# Mutating a minibinder against a phage connector protein

The starting design is a helical minibinder of 91 residues, set against a phage gp6-like head-tail connector protein from Moraxellaceae. Every structure and binding outcome here is computed rather than measured.

Target: MSLVTLEEVKQHLRYDDDSNDTNLKIYIKAAESAVFRYTDEVHHAEPPEEFKLAVLVCVGFYDKYRNAESDAPVNGNFMPQPVQALLFPYRTPTAV

Starting design: HHFLNLSSGSIEVARRVLRRFRKVVREARKEYSSARAEEILQQAQNLVELFGEDPELFESALRILKEMARLKVFRRNARQIQRILEEAESQ

Predicted structure:
């Protein structure tokens, strides 16, 4: 299941060809996993649109860091600090 | 500068995030904790960096920091908050 399409990601990152499609698909899955893990789920109904924005931003970080980081995006455990900030209100007991 | 491309729909989503974050800030007054205050400040700084390319969202994030600077729970962070505001507004 995907919160974003490959085309949405490419538009977000301003890619106009297909040369990065395989990597971007991997990043999307890793980013969605990281977002759902950080937010204590809710992935089967209608995730808040804020989660979609968080995934887009997270993929952008993975794409930017791929030359410098070899193991963070693969297992979905790495969440860049700006992405955490988007989701932080949804982790606290009072964030609704 | 952070690489963020926002459509008008994403701007409304970002506004909701900022509203919810402001609620987190106000509720921190109820349970004074230096560790929690530091965590909230770090995340507020991250929002300023994230939204730096959108003037409306950037100003909204800066207003959250200004509100935090007026609250007792963030008193120990007041100089840090002021430095962040000065650096951000000088851009």

Binder helix 1 runs from target E49, E50 and L53 to the target loop carrying P89 and Y90. Binder helix 2 covers target Q81, P82, A85, L86 and F88. Mutations are always in the binder, and each design is compared with its parent, the best design so far.

## R16K

Binder R16 forms salt bridges with target E49 and E50. How does R16K affect the bound state?

Prediction: It is essentially unaltered.

Lysine keeps only the bridge to target E50, suggesting that the other is dispensable.

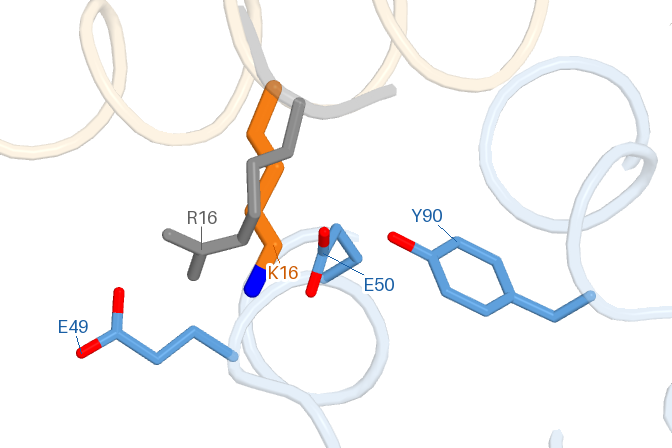
R16K near target E49, E50 and Y90, with the old side chain gray, the new one orange and target residues blue. These views use one predicted model apiece and draw its polar contacts as dashes; a bond that most other predictions lack is treated as absent in the text.

## H2Y and F21Y

Binder H2 has no lasting contact, while F21 rests on target F88 and P89. What do H2Y and F21Y do to recognition?

Prediction: Recognition looks much the same.

Binder Y2 reaches target V57 and F61, and Y21 keeps the old ring's partners. The added contact brings no evident benefit.

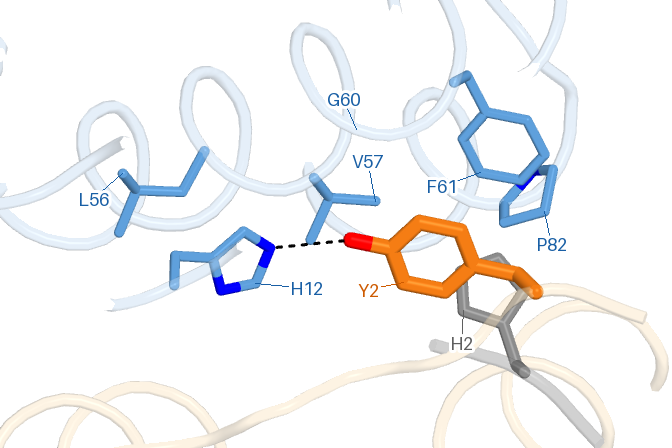
H2Y near target H12, V57 and F61.

## F3E and K23Q

Binder F3 grazes target H12, and K23 has no regular partner. In which direction do F3E and K23Q push binding?

Prediction: Nowhere; it stays about level.

Neither new residue holds on to the target, so there seems little to lose in this parent.

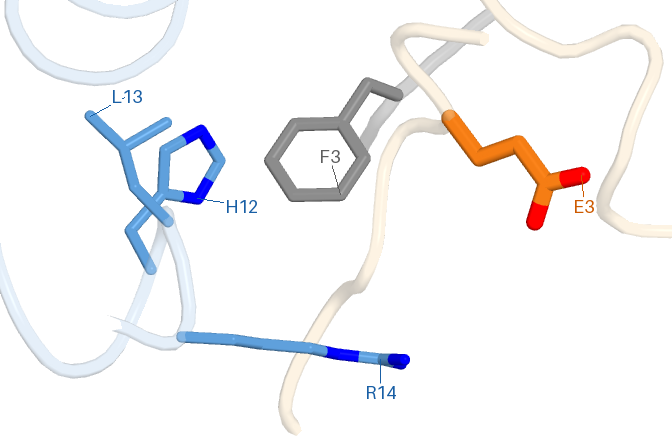
F3E near target H12, L13 and R14.

## V13A

Binder V13, in helix 1, sits against target E49, E50 and L53. Is binding up, down or flat after V13A?

Prediction: Up, by a large margin. This design becomes the parent.

Alanine keeps target E50 and L53. Elsewhere, binder N5 gains a hydrogen bond to the backbone of target H12 and binder L47 reaches target L86, although binder R20 loses its hydrogen bond to target Y90. A smaller side chain may let the whole binder settle better.

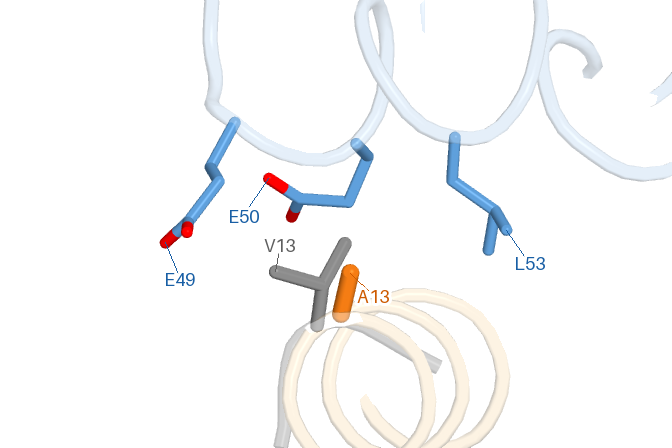
V13A beside target E49, E50 and L53.

## R36W

In this parent, binder R36 on helix 2 touches target F88 and P93. Does R36W leave affinity intact?

Prediction: No, modelled affinity drops.

Tryptophan keeps target F88 but loses P93, while binder E39 gains a salt bridge to target R91. A rigid ring may follow this loop less well than flexible arginine.

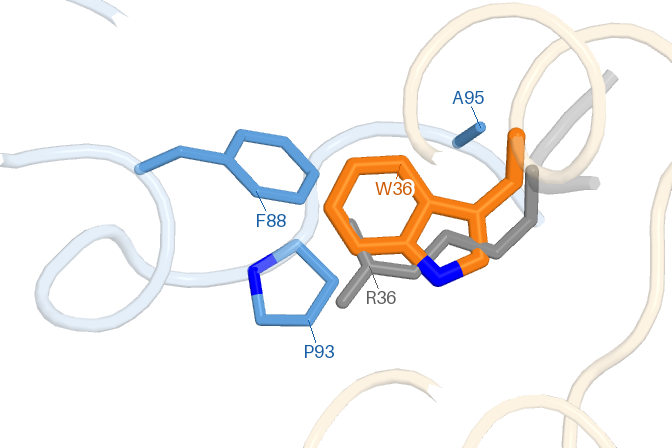
R36W near target F88, P93 and A95.

## E39M and L47M

On helix 2, binder E39 meets target F88, and binder L47 covers target A85 and L86. Would E39M and L47M make the binder better?

Prediction: Probably not; it looks far worse.

Binder M39 retains target F88, but binder M47 loses target L86 and binder R36 slips off target F88. Leucine's branched shape may fit better, though either mutation could be responsible.

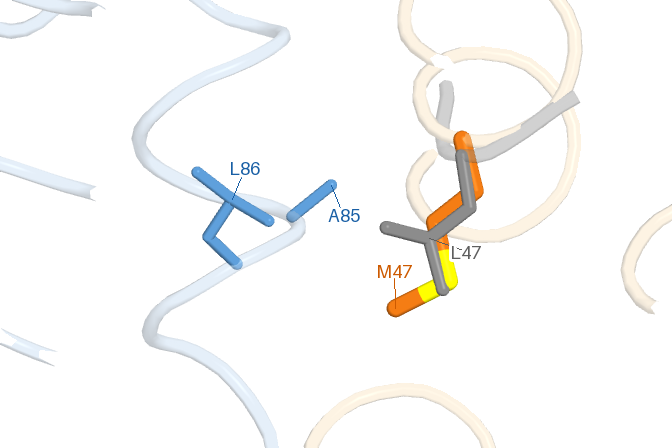
L47M beside target A85 and L86.

## Q43N

Binder Q43 lies against target A85 and F88, hydrogen bonding to the backbone of A85. What is the impact of Q43N on the bound state?

Prediction: It is about as stable as before.

The shorter amide keeps both neighbours without the hydrogen bond, which therefore seems to contribute little.

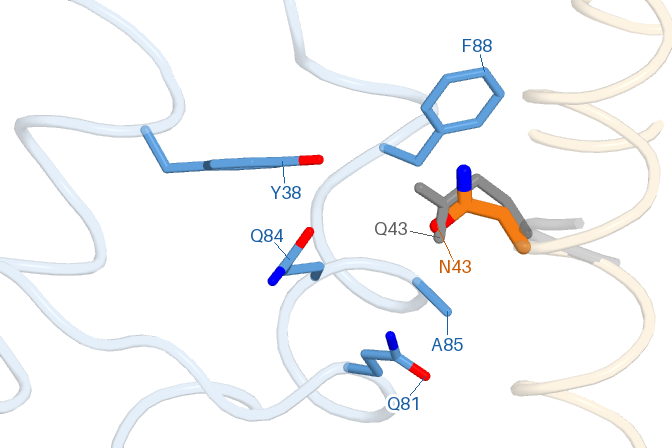
Q43N near target Q84, A85 and F88.

## L47Y and L50H

Binder L47 contacts target A85 and L86, and binder L50 contacts target P82 and L86. How does recognition respond to L47Y and L50H?

Prediction: Recognition suffers badly.

Tyrosine touches target A85 and hydrogen bonds to its backbone, while histidine only brushes target P82. Neither reaches target L86, and binder N5 loses its bonds to target H12. This nonpolar patch probably suits leucines better than polar rings.

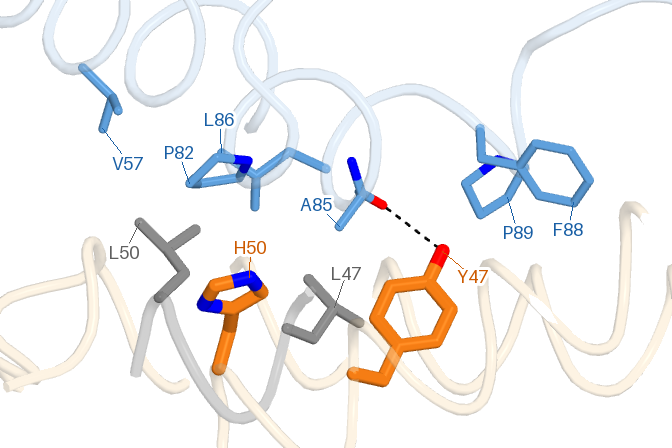
L47Y and L50H near target P82, A85 and L86.

## S10E and L50K

Binder S10 skims target L53 and L56, while binder L50 covers target P82 and L86. Which way do S10E and L50K move binding?

Prediction: Sharply downward.

No reliable bound arrangement emerges, so new contacts cannot be assigned. Both mutations put charge beside nonpolar surface, where shedding water is likely costly.

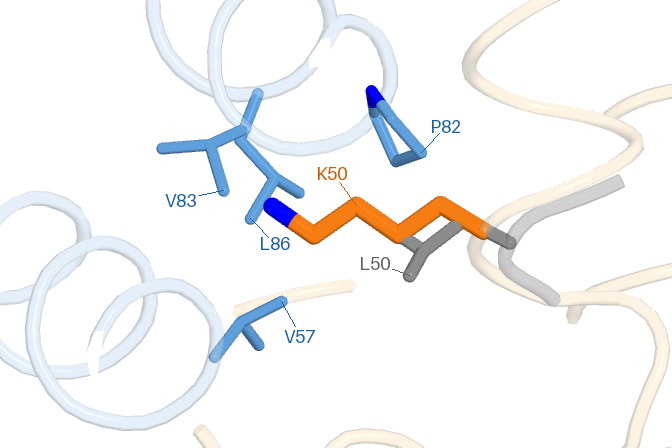
L50K laid onto the parent's pose, near target V57, P82 and L86.

## V24F

Binder V24, in helix 1, touches target P89. Up, down or flat: where is binding after V24F?

Prediction: Far down.

Phenylalanine reaches target F88 as well as P89, but binder R36 loses target P93. The stiff ring may disturb how the binder meets this loop.

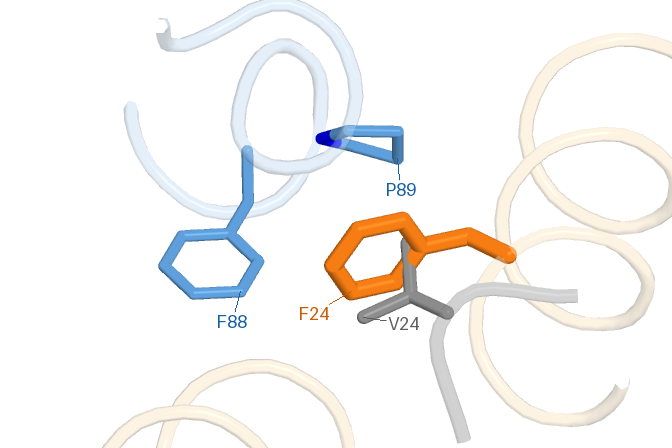
V24F beside target F88 and P89.

## A78R

Binder A78, in helix 4, lies away from the interface. Is affinity preserved with A78R?

Prediction: Yes, expected affinity is about the same.

Arginine also finds no target partner. Binder N5 loses its hydrogen bonds to target H12, a distant change that the contacts do not explain.

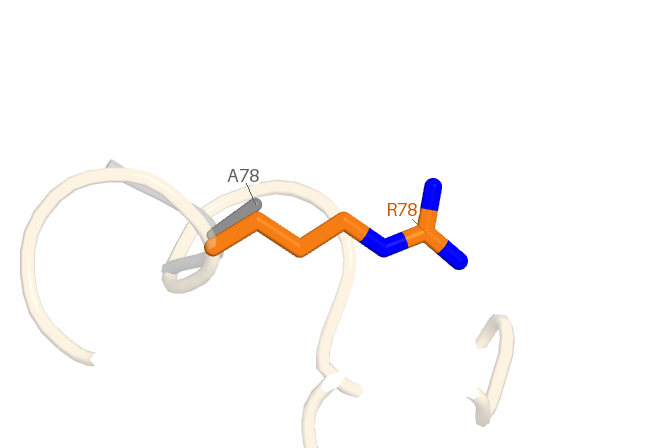
A78R, with no target residue close enough to draw.

## H1F and F21S

Binder H1 has no settled contact, while F21 leans on target F88 and P89. Would H1F and F21S improve the binder?

Prediction: Probably not; it looks worse.

Binder F1 stays unengaged, S21 hardly reaches target P89, and binder L47 loses target L86. Removing the ring at position 21 is a plausible cause, though it is not tested alone.

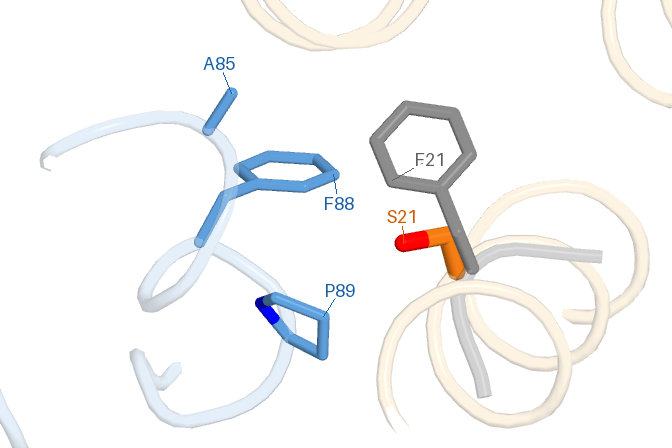
F21S near target A85, F88 and P89.

## L47S

Binder L47 spans target A85 and L86. What happens to the bound state with L47S?

Prediction: It is destabilised.

Serine makes only glancing contact with target A85 and, like methionine and tyrosine here, misses target L86. It is probably too small and polar for this patch.

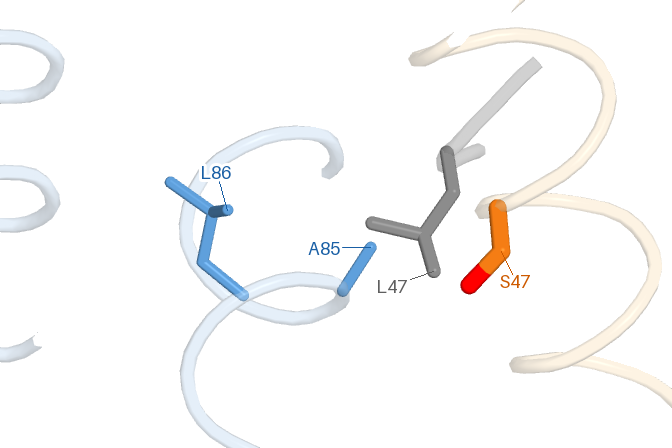
L47S beside target A85 and L86.

## R20F and R36V

Binder R20 lies along target P89 and Y90, hydrogen bonding to the backbone of P89. Binder R36 touches target F88 and P93. How well is the target recognised after R20F and R36V?

Prediction: Much less well.

The binder cannot be placed with confidence. Losing two long, polar side chains beside the target loop may be the reason, but their effects cannot be separated.

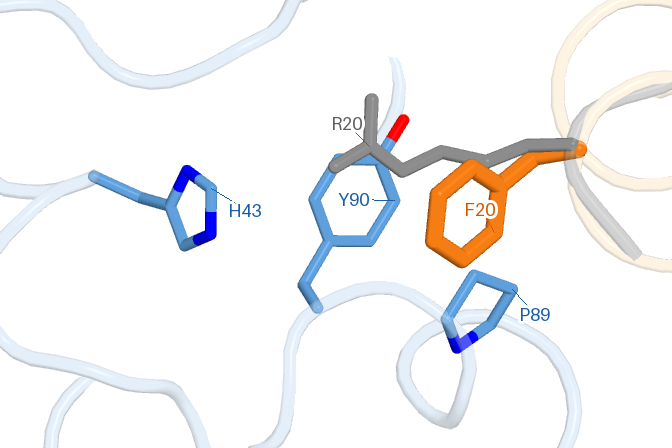
R20F laid onto the parent's pose, near target H43, P89 and Y90.

## R16Y and R20F

Binder R16 rests on target E50, and binder R20 on target P89 and Y90. Where do R16Y and R20F push binding?

Prediction: Steeply downward.

The bound position is again uncertain. Suspicion falls on R20F, shared with the previous design, although it never appears alone.

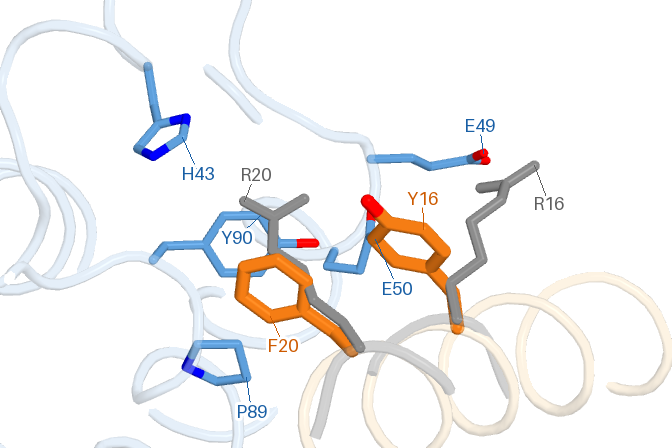
R16Y and R20F laid onto the parent's pose, near target E49, E50, P89 and Y90.

## V24R and Q43N

Binder V24 touches target P89, while binder Q43 meets target A85 and F88. Does binding rise, fall or stay flat with V24R and Q43N?

Prediction: It rises. Both mutations join V13A in the new parent.

Binder R24 lies across target F88, P89 and P93 and hydrogen bonds to the backbone of target P89 and R91. Binder N43 keeps its neighbours, and binder R36 trades contact with target F88 for a bond to the backbone of target T94. Since Q43N alone changes little, V24R probably drives the gain. Unlike phenylalanine, arginine can bend along the loop and donate hydrogen bonds to its carbonyls.

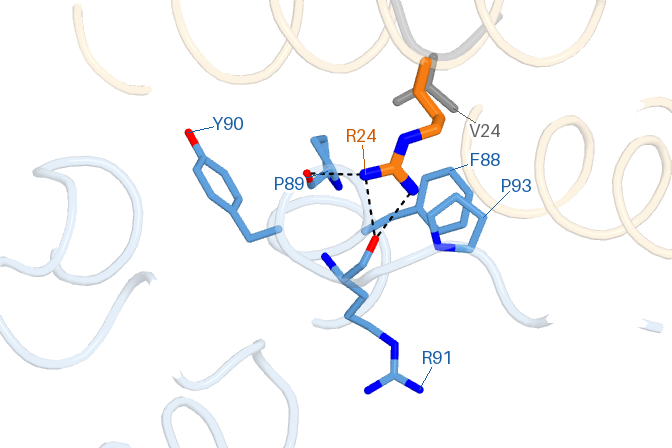
V24R near target F88, P89, R91 and P93.

## A13V

Binder A13 sits against target E50 and L53. Does A13V leave affinity intact?

Prediction: No, computed affinity falls a long way.

Valine reaches target E49 again, as does a salt bridge from binder R16. However, binder R24 shifts a hydrogen bond from target P89 to F88, and binder R36 loses its bond to target T94. Extra bulk here seems to unsettle distant contacts.

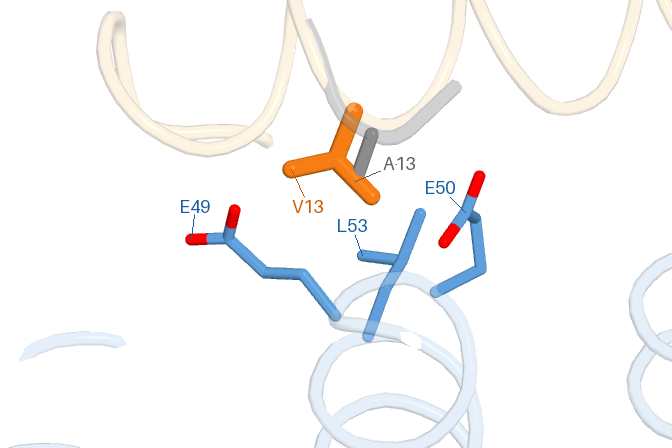
A13V beside target E49, E50 and L53.

## F3I and A13I

Binder F3 now rests on target G60, F61 and K64, with a backbone hydrogen bond to target H12. Binder A13 meets target E50 and L53. Would F3I and A13I give a better binder?

Prediction: Probably not; it looks much worse.

Binder I3 keeps only target F61 and the backbone bond. Binder I13 reaches target E49, and binder R36 again loses its bond to target T94. The resemblance to valine suggests crowding at position 13, though F3I may contribute.

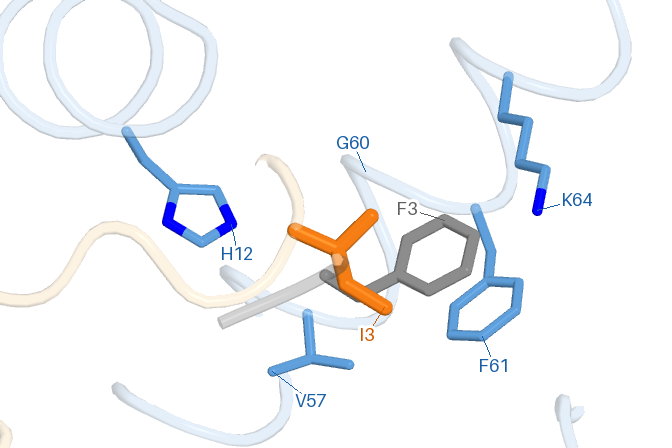
F3I near target H12, G60, F61 and K64.

## E31R and N43Q

Binder E31, in a loop, has no persistent contact, while N43 touches target A85 and F88. How do E31R and N43Q affect the bound state?

Prediction: It is destabilised.

Binder R31 finds no partner. Binder Q43 regains its bond to the backbone of target A85, while binder R36 loses its bond to target T94. The contacts do not reveal which mutation is responsible.

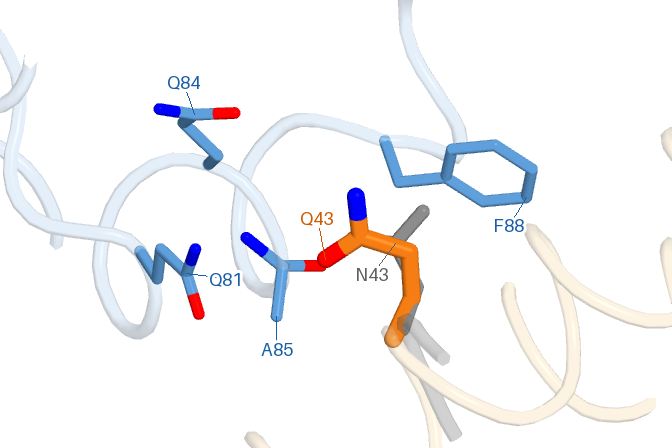
N43Q near target Q81, Q84, A85 and F88.

## The resulting complex

The best design overall carries V13A, V24R and Q43N, and is predicted to bind far better than the start.

Final design: HHFLNLSSGSIEAARRVLRRFRKRVREARKEYSSARAEEILQNAQNLVELFGEDPELFESALRILKEMARLKVFRRNARQIQRILEEAESQ

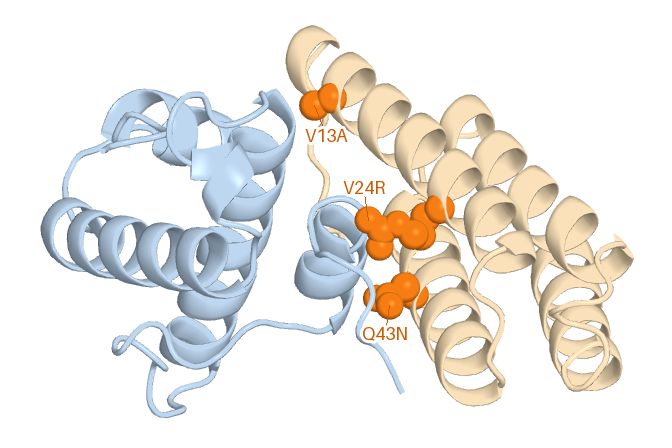
The final complex, with the target pale blue, the binder pale orange and the side chains that differ from the start as orange spheres.

## What this target wants

The predictions favor a small side chain, alanine, at binder position 13, facing target E50 and L53. They favor leucines at binder positions 47 and 50 over target P82, A85 and L86, and an aromatic ring at position 21 against target F88 and P89. Along the target loop from P89 to T94, they favor arginines at binder positions 20, 24 and 36, which offer flexible packing and hydrogen bond donors. Asparagine suffices at position 43.

The changes they disfavor, some seen only in pairs, are branched bulk at binder position 13, polar or charged replacements for the leucines, and rigid rings in place of the three arginines.